Biochemist: The target is bacterial pyridoxine/pyridoxamine 5'-phosphate oxidase: MKEKELFHMRKDYAPQPLTKEELSPDPFMQFGRWFSDASLYETAEPNAMILSTCGLDMLPSSRVVLLKKYSPEGFVFFTNYNSRKGIQLKQNPNASILFFWPETMRQVRIEGSTERTSERDSDEYFNSRPAESRATAMASRQSEPLENKEQFENEVEKILKYSEEDISAGSILARPLHWGGYILKPSLFEFWQGGTNRAHDRFEYLKESPDQPFWTITRLYP

The starting minibinder is: RRRLRFRFLDSDDEELRAFAREYESNYGDYAETAEMPLEGSGLSPKEMLEAIKENRPDILEILFGDEELDPDDFSDDDLREIIIAFFAYILFRN

Here is the predicted structure of the unmutated complex.
Amino acid sequence: MKEKELFHMRKDYAPQPLTKEELSPDPFMQFGRWFSDASLYETAEPNAMILSTCGLDMLPSSRVVLLKKYSPEGFVFFTNYNSRKGIQLKQNPNASILFFWPETMRQVRIEGSTERTSERDSDEYFNSRPAESRATAMASRQSEPLENKEQFENEVEKILKYSEEDISAGSILARPLHWGGYILKPSLFEFWQGGTNRAHDRFEYLKESPDQPFWTITRLYP
Amino acid sequence: RRRLRFRFLDSDDEELRAFAREYESNYGDYAETAEMPLEGSGLSPKEMLEAIKENRPDILEILFGDEELDPDDFSDDDLREIIIAFFAYILFRN
């Protein structure tokens, strides 16, 4: 009986409570702490995040994208600018991203405005990718109807052959103009820690002005 | 005493060569990005490498092959380089 109770307690590890005293005053450092834990303990990709966008029709849309860089300047991902998310971000630069880390019972919600990254940053990232990833990006009209998967696959293979020949001749294929980076510049973070009694710990970091030198930290009701 | 050597830098595998290009081209960004999870964790570089060894040996195999890593064989600068590469690979892959 005692062994079962102790095993159950260890197996059901109550998530560590989140207190204001343990929080970093810098949400990027707090994100970094949780990203370190996610990189060690999550079974899924720790940099996977749900991006939510909403265009002029006021209909929100969400999908998983991959975080590729982050710094105090913001959170960077790469995409097709002509995709649904790309069109919506052009119409409305405001977005949110959500990290969901179930192994640690954590979520991080980040809200802010997006900008396209520089052409140089987009070119450098595109050219670093494996050839098949580059060919897929060049061939894809992301979010459009695909009538024939085999035709798309053949176009990717065709681009692969041309890119190999161009590299051998000293040419570098240009990044498609419809592919590149976005940076989300945060104005709000929420750190969400699950608890055993459904009284989740929730802390919001808010910067009401982009020039403000500090973040206001507020505990929220679960 | 052991010199730091990354297997991905001289790999024949196309994905690892792509990572090497990305890592070398963007090292400063990766070094800056790695500061936040390392400092935020509260772990020393040695403690972080031990945590990586325990929890993500799959990534260390990609970075170093089957070599066993003893944190005591590396300077703090080399340990930080390993940690930068670890987080860089997490962001690069996929």

Structural biologist: All structures and outcomes here are computed predictions, not measurements.

Biochemist: Binder P37 rests against target G32 and S36, and binder G40 makes a backbone hydrogen bond to target R33. How does binding shift, if at all, with P37F and G40D?

Structural biologist: It shifts downward in the prediction, so the starting sequence remains our working design. F37 adds target F35 and Y70, and D40 lies against target R33 without the hydrogen bond. Binder N26 and D29 lose their polar links to target K69. The added bulk may displace the binder's first helix, but either replacement could be responsible.

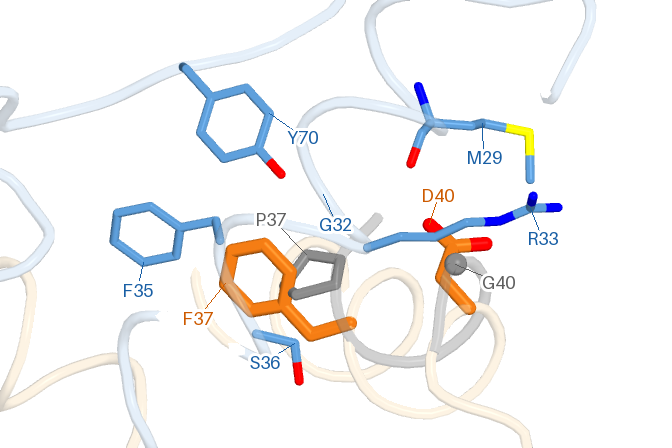
P37F and G40D near target G32, R33, F35, S36 and Y70, with old side chains gray, new ones orange and target residues blue. These views use one predicted model apiece and draw its polar contacts as dashes; the text follows the consensus of the predictions, so the two can differ.

Biochemist: Binder M36 touches target F28, M29, Y70 and P72. Does M36F hurt or help?

Structural biologist: It helps predicted binding and enters the working design. F36 touches the same four residues, although binder N26 loses its hydrogen bond to target K69. A rigid ring plausibly fills this hydrophobic, partly aromatic patch better than flexible methionine.

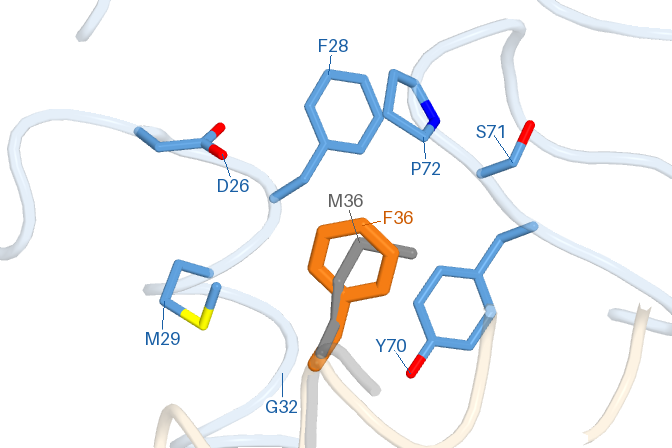
M36F among target F28, M29, Y70 and P72.

Biochemist: Binder G40 now only grazes target M29 and R33. Does G40A cost us anything?

Structural biologist: Yes, a great deal of predicted binding, so glycine stays. Alanine sits against both residues, while binder E15 loses target P130 and binder R93 loses a backbone hydrogen bond to target K68. In this design, even a methyl group may alter how the helix sits.

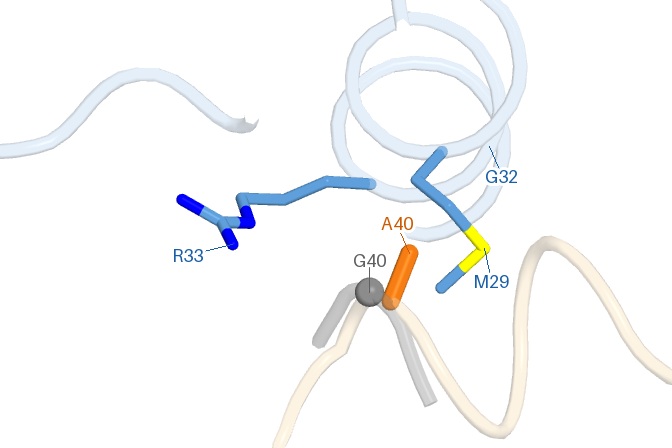
G40A beside target M29, G32 and R33.

Biochemist: Binder D29 has no lasting target contact in the working design. How would a D29S variant fare?

Structural biologist: Likely on par, by the prediction, so we keep aspartate. Serine finds no partner either, which may explain the tolerance. A hydrogen bond appears between binder E14 and the backbone of target A131, without evident benefit.

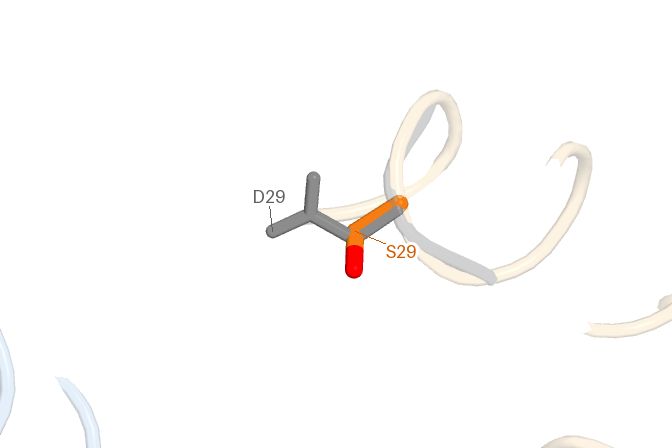
D29S, with no target residue close enough to draw.

Biochemist: How would binding shift if G40, lightly touching target M29 and R33, took the replacement G40V?

Structural biologist: It is predicted to weaken, and we leave it out. Valine contacts both residues and makes a backbone hydrogen bond to target R33, but binder R93 again loses target K68. Size alone cannot explain this, since the smaller alanine does more harm.

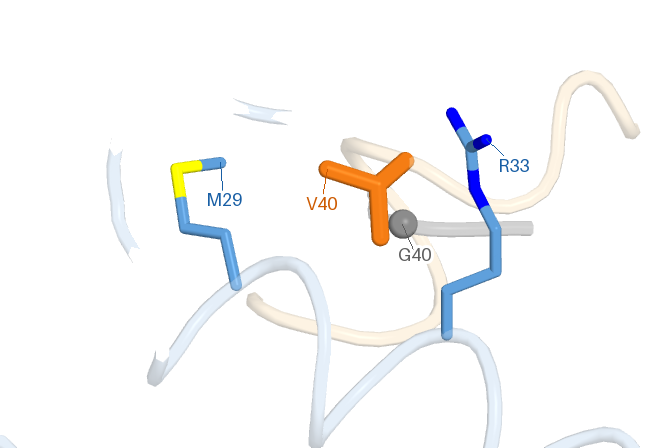
G40V beside target M29 and R33.

Biochemist: Binder R2 and R3 lie in a loop without stable target contacts. Does binding move with R2K and R3K?

Structural biologist: The predicted binding hardly moves, so both arginines stay. The lysines preserve the charge and don't engage the target either. Binder R93 loses its bond to target K68 here too, so that loss alone probably doesn't explain the results at position 40.

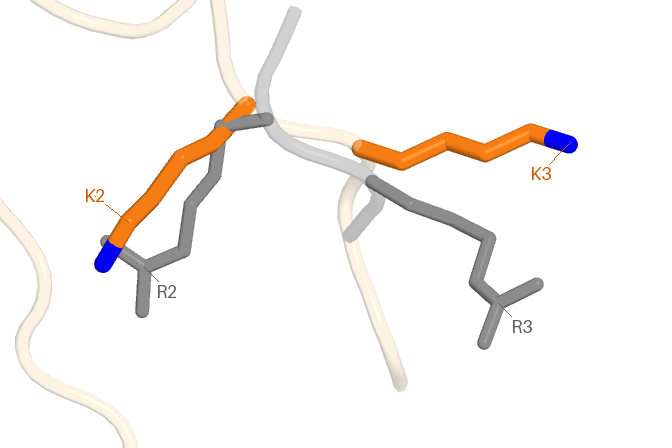
R2K and R3K, with no target residue within drawing range.

Biochemist: Back at binder G40, which skims target M29 and R33, does G40Y hurt or help?

Structural biologist: It hurts in the model and isn't kept. Tyrosine reaches target S24 as well as M29 and R33, and its backbone hydrogen-bonds to R33. The extra contacts don't account for the decline; perhaps the helix, as currently seated, accommodates a side chain here poorly.

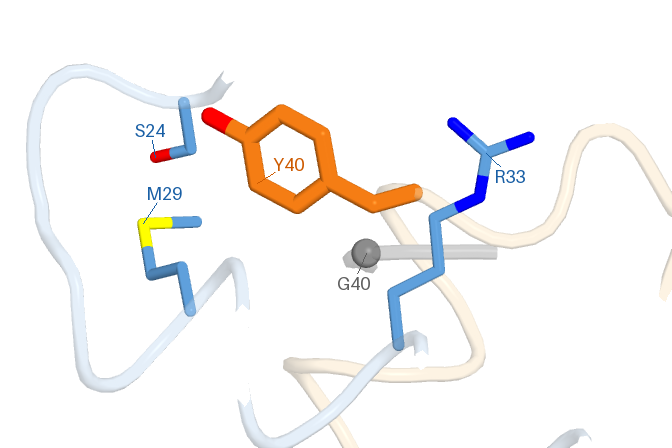
G40Y near target S24, M29 and R33.

Biochemist: Binder E15 touches target P130, and binder P37 touches target G32 and S36. Do E15W and P37H cost us anything?

Structural biologist: No, predicted binding holds, and the working design is unchanged. W15 still meets target P130. H37 contacts target F35, S36 and Y70, hydrogen-bonding to Y70 and the G32 backbone. However, binder F36 loses target Y70 and binder F87 loses target F35, so gains and losses may cancel.

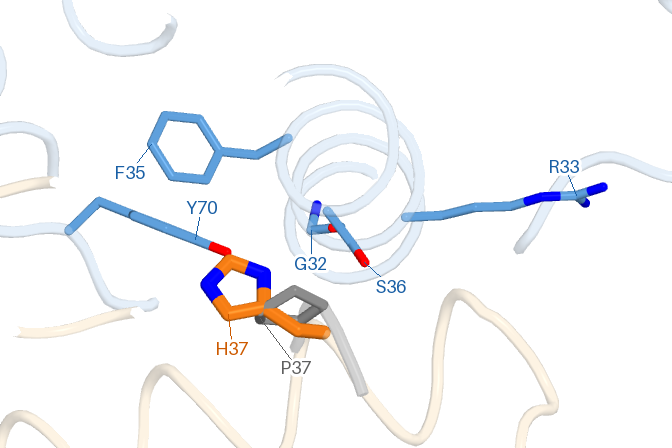
P37H among target G32, F35, S36 and Y70.

Biochemist: Binder F92, in the fourth helix, leans on target R129 and P130, with backbone hydrogen bonds to K68 and R129. How would F92T fare?

Structural biologist: About level in the prediction, so phenylalanine remains. Threonine only brushes target K68. Meanwhile binder E22 switches its hydrogen bond from target S128 to Y125, and binder N26 picks up S128, which may compensate.

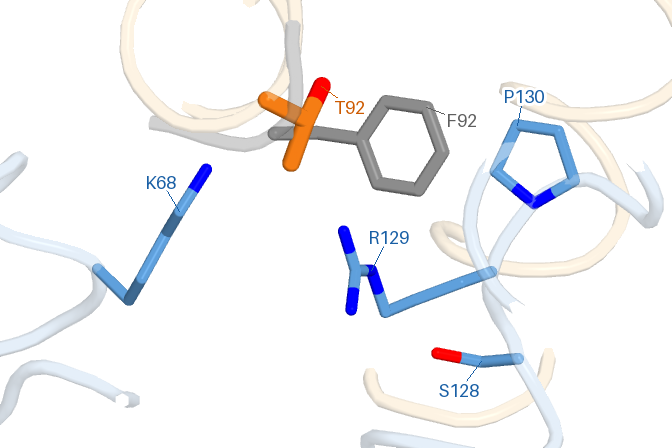
F92T near target K68, R129 and P130.

Biochemist: Binder E22 hydrogen-bonds to target S128, and binder P37 still rests on target G32 and S36. How would binding shift with E22N and P37T?

Structural biologist: It is expected to strengthen, and both join the working design. N22 keeps the bond to target S128, while T37 contacts target F35 and S36 and hydrogen-bonds to Y70. Threonine's methyl and hydroxyl may suit that partly polar surface, though this variant doesn't separate the two replacements.

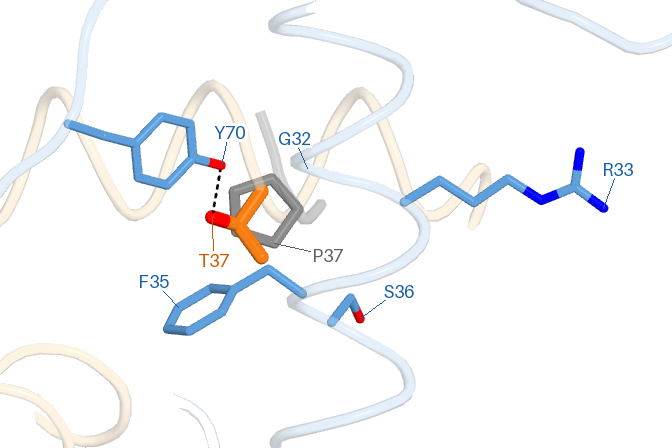
P37T beside target F35, S36 and Y70.

Biochemist: Given that hydrogen bond from binder N22 to target S128, does N22A shift binding?

Structural biologist: Not appreciably in the model, and we keep asparagine. Alanine still touches target S128 without the hydrogen bond, suggesting that the bond contributes little.

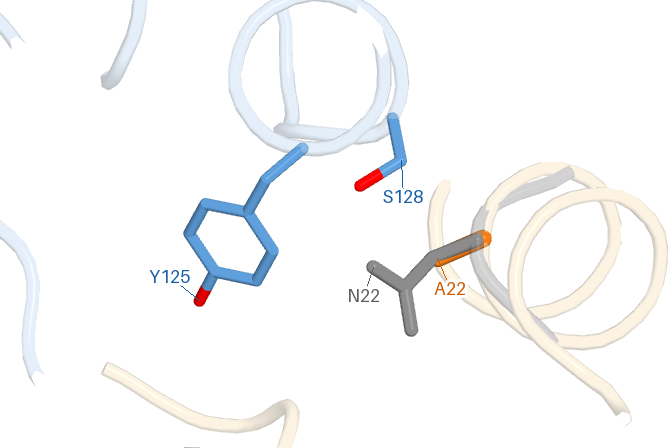
N22A near target Y125 and S128.

Biochemist: Binder F36 contacts target M29, Y70 and P72, and binder T37 contacts target F35, S36 and Y70. Does reverting them, with F36M and T37P, hurt or help?

Structural biologist: It hurts predicted binding, so F36 and T37 stay. Methionine touches target F28, M29 and Y70, while proline returns to target G32 and S36 and cannot hydrogen-bond to Y70. This supports the ring and hydroxyl as a pair, without revealing each one's share.

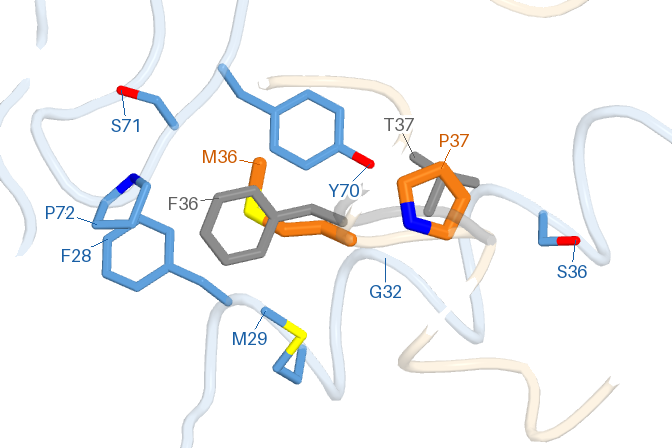
F36M and T37P among target F28, M29, G32, S36, Y70 and P72.

Biochemist: Binder S41 scarcely reaches target R33 and S36, and binder F86 lies against target S39. Is there a cost to S41Y with F86N?

Structural biologist: Yes, a large predicted loss, and neither is kept. The new tyrosine presses against target S36, D37 and L40, hydrogen-bonding to D37. N86 has no stable contact, and binder F87 also loses target S39. The tyrosine might prop the surfaces apart, or the asparagine might unsettle nearby packing.

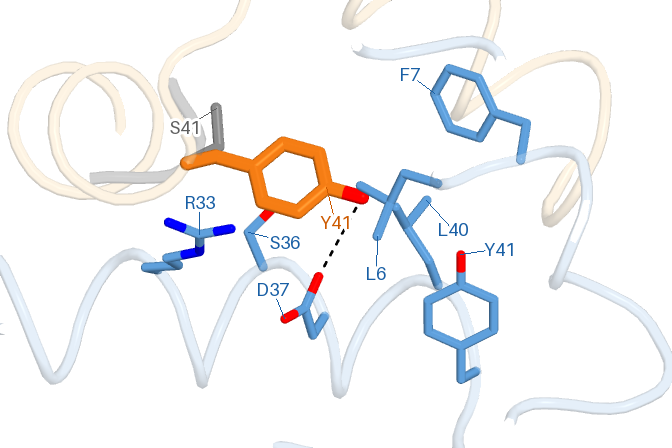
S41Y near target R33, S36, D37 and L40.

Biochemist: Binder I90 sits on target P46, and binder R93, in the tail, grazes target E45, L66 and K68. How would a variant with I90T and R93F fare?

Structural biologist: Likely worse than the working design, according to the prediction, so we drop both. T90 still touches target P46, F93 finds no steady partner, and hydrogen bonds from binder R56 to target S39 and binder N94 to target E45 disappear. Less hydrophobic surface at 90 or the lost charge at 93 could be responsible.

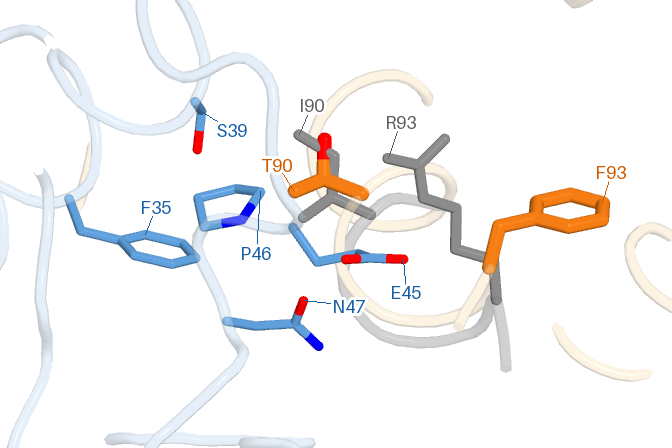
I90T and R93F near target S39, E45 and P46.

Biochemist: Binder N26 just brushes target S128, as binder G40 does target M29, G32 and R33. How would binding shift with N26Q and G40A?

Structural biologist: It is predicted to strengthen, and both are carried forward. The longer Q26 lies against target Y125 and S128, and A40 against target M29 and G32. G40A alone was strongly unfavorable earlier, when the binder had E22 and P37. Threonine at 37, one helical turn away, may let the methyl settle differently, or glutamine may outweigh a remaining cost.

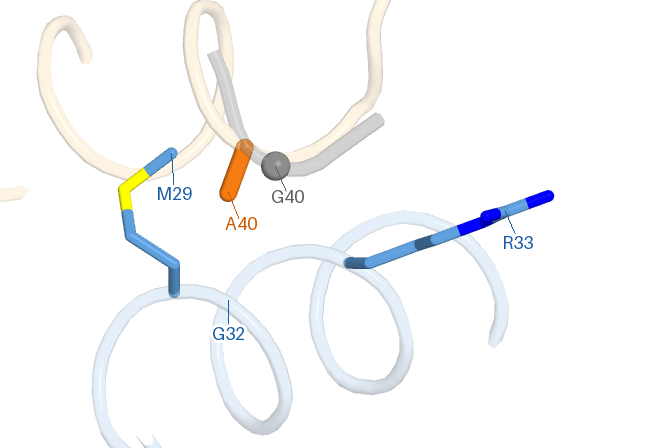
G40A beside target M29, G32 and R33.

Biochemist: Binder N22 still hydrogen-bonds to target S128. How does binding shift, if at all, with N22Q?

Structural biologist: It stays about level in the model, so N22 remains. Glutamine touches target S128 and hydrogen-bonds to Y125 instead, apparently an even trade.

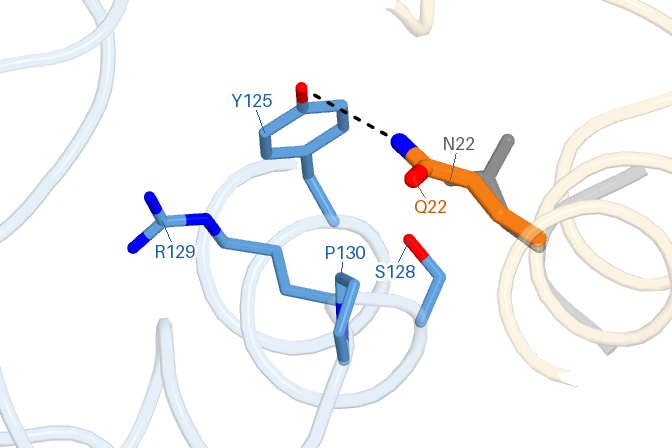
N22Q near target Y125 and S128.

Biochemist: Binder R2 has no persistent target contact. Does R2K alone hurt or help?

Structural biologist: Neither, as predicted, and arginine stays. Lysine makes no lasting contact either, consistent with a position outside the interface.

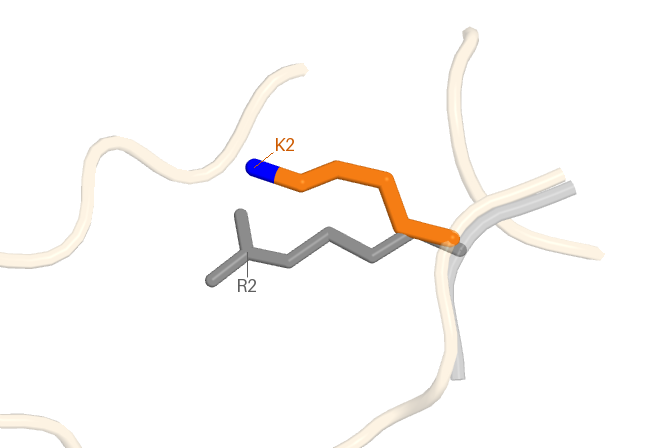
R2K, with no target residue near enough to show.

Biochemist: Binder F86 rests on target S39. Does F86S cost us anything?

Structural biologist: No, computed binding holds, though we don't adopt it. Serine gives up the contact, so the ring seems dispensable. That casts suspicion on S41Y in the earlier pair, although both the replacement at 86 and the background differ.

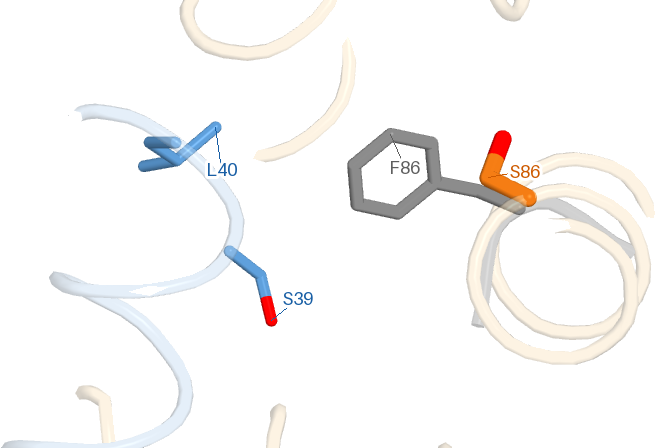
F86S near target S39 and L40.

Biochemist: Which design comes out best overall?

Structural biologist: The one carrying E22N, N26Q, M36F, P37T and G40A, which is predicted to bind far better than the start and has a confidently modelled interface: RRRLRFRFLDSDDEELRAFARNYESQYGDYAETAEFTLEASGLSPKEMLEAIKENRPDILEILFGDEELDPDDFSDDDLREIIIAFFAYILFRN

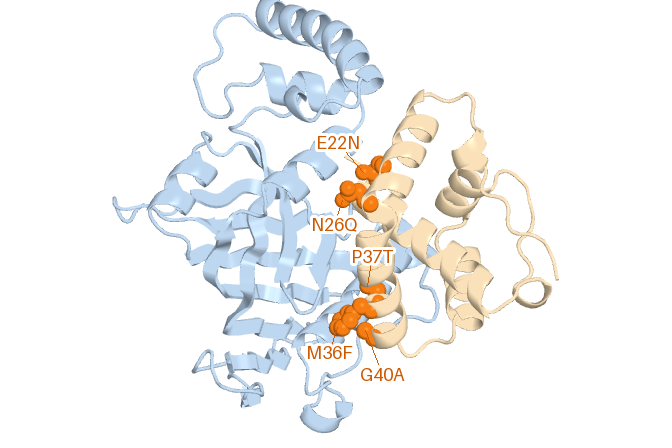
The whole final complex, with the target pale blue, the binder pale orange and side chains that differ from the start as orange spheres.

Biochemist: What does this target want from a binder?

Structural biologist: The predictions favor a first helix with an aromatic ring at 36 against target F28, M29, Y70 and P72. They also favor a compact hydrogen-bonding threonine at 37 facing target Y70, and glutamine at 26, reaching target Y125 and S128, together with alanine at 40, though these gains all come from paired replacements.

Around those, the model has binder D29 forming a salt bridge with target K69, binder T33 bonding to the backbone of target Y70, and binder A51, N55 and R56 covering target L40. Hydrophobic F87, I90 and L91 on the binder's fourth helix meet target F35, P46 and K68, respectively. Binder positions 2, 3, 22, 29 and 92 tolerate the replacements tried, and 86 accepts serine.

The predictions argue against anything larger than alanine at 40, against even alanine there in the earlier P37 background, and against the pairs S41Y with F86N and I90T with R93F. Where the first helix passes target M29 to S36, they favor a close fit over simply adding contacts.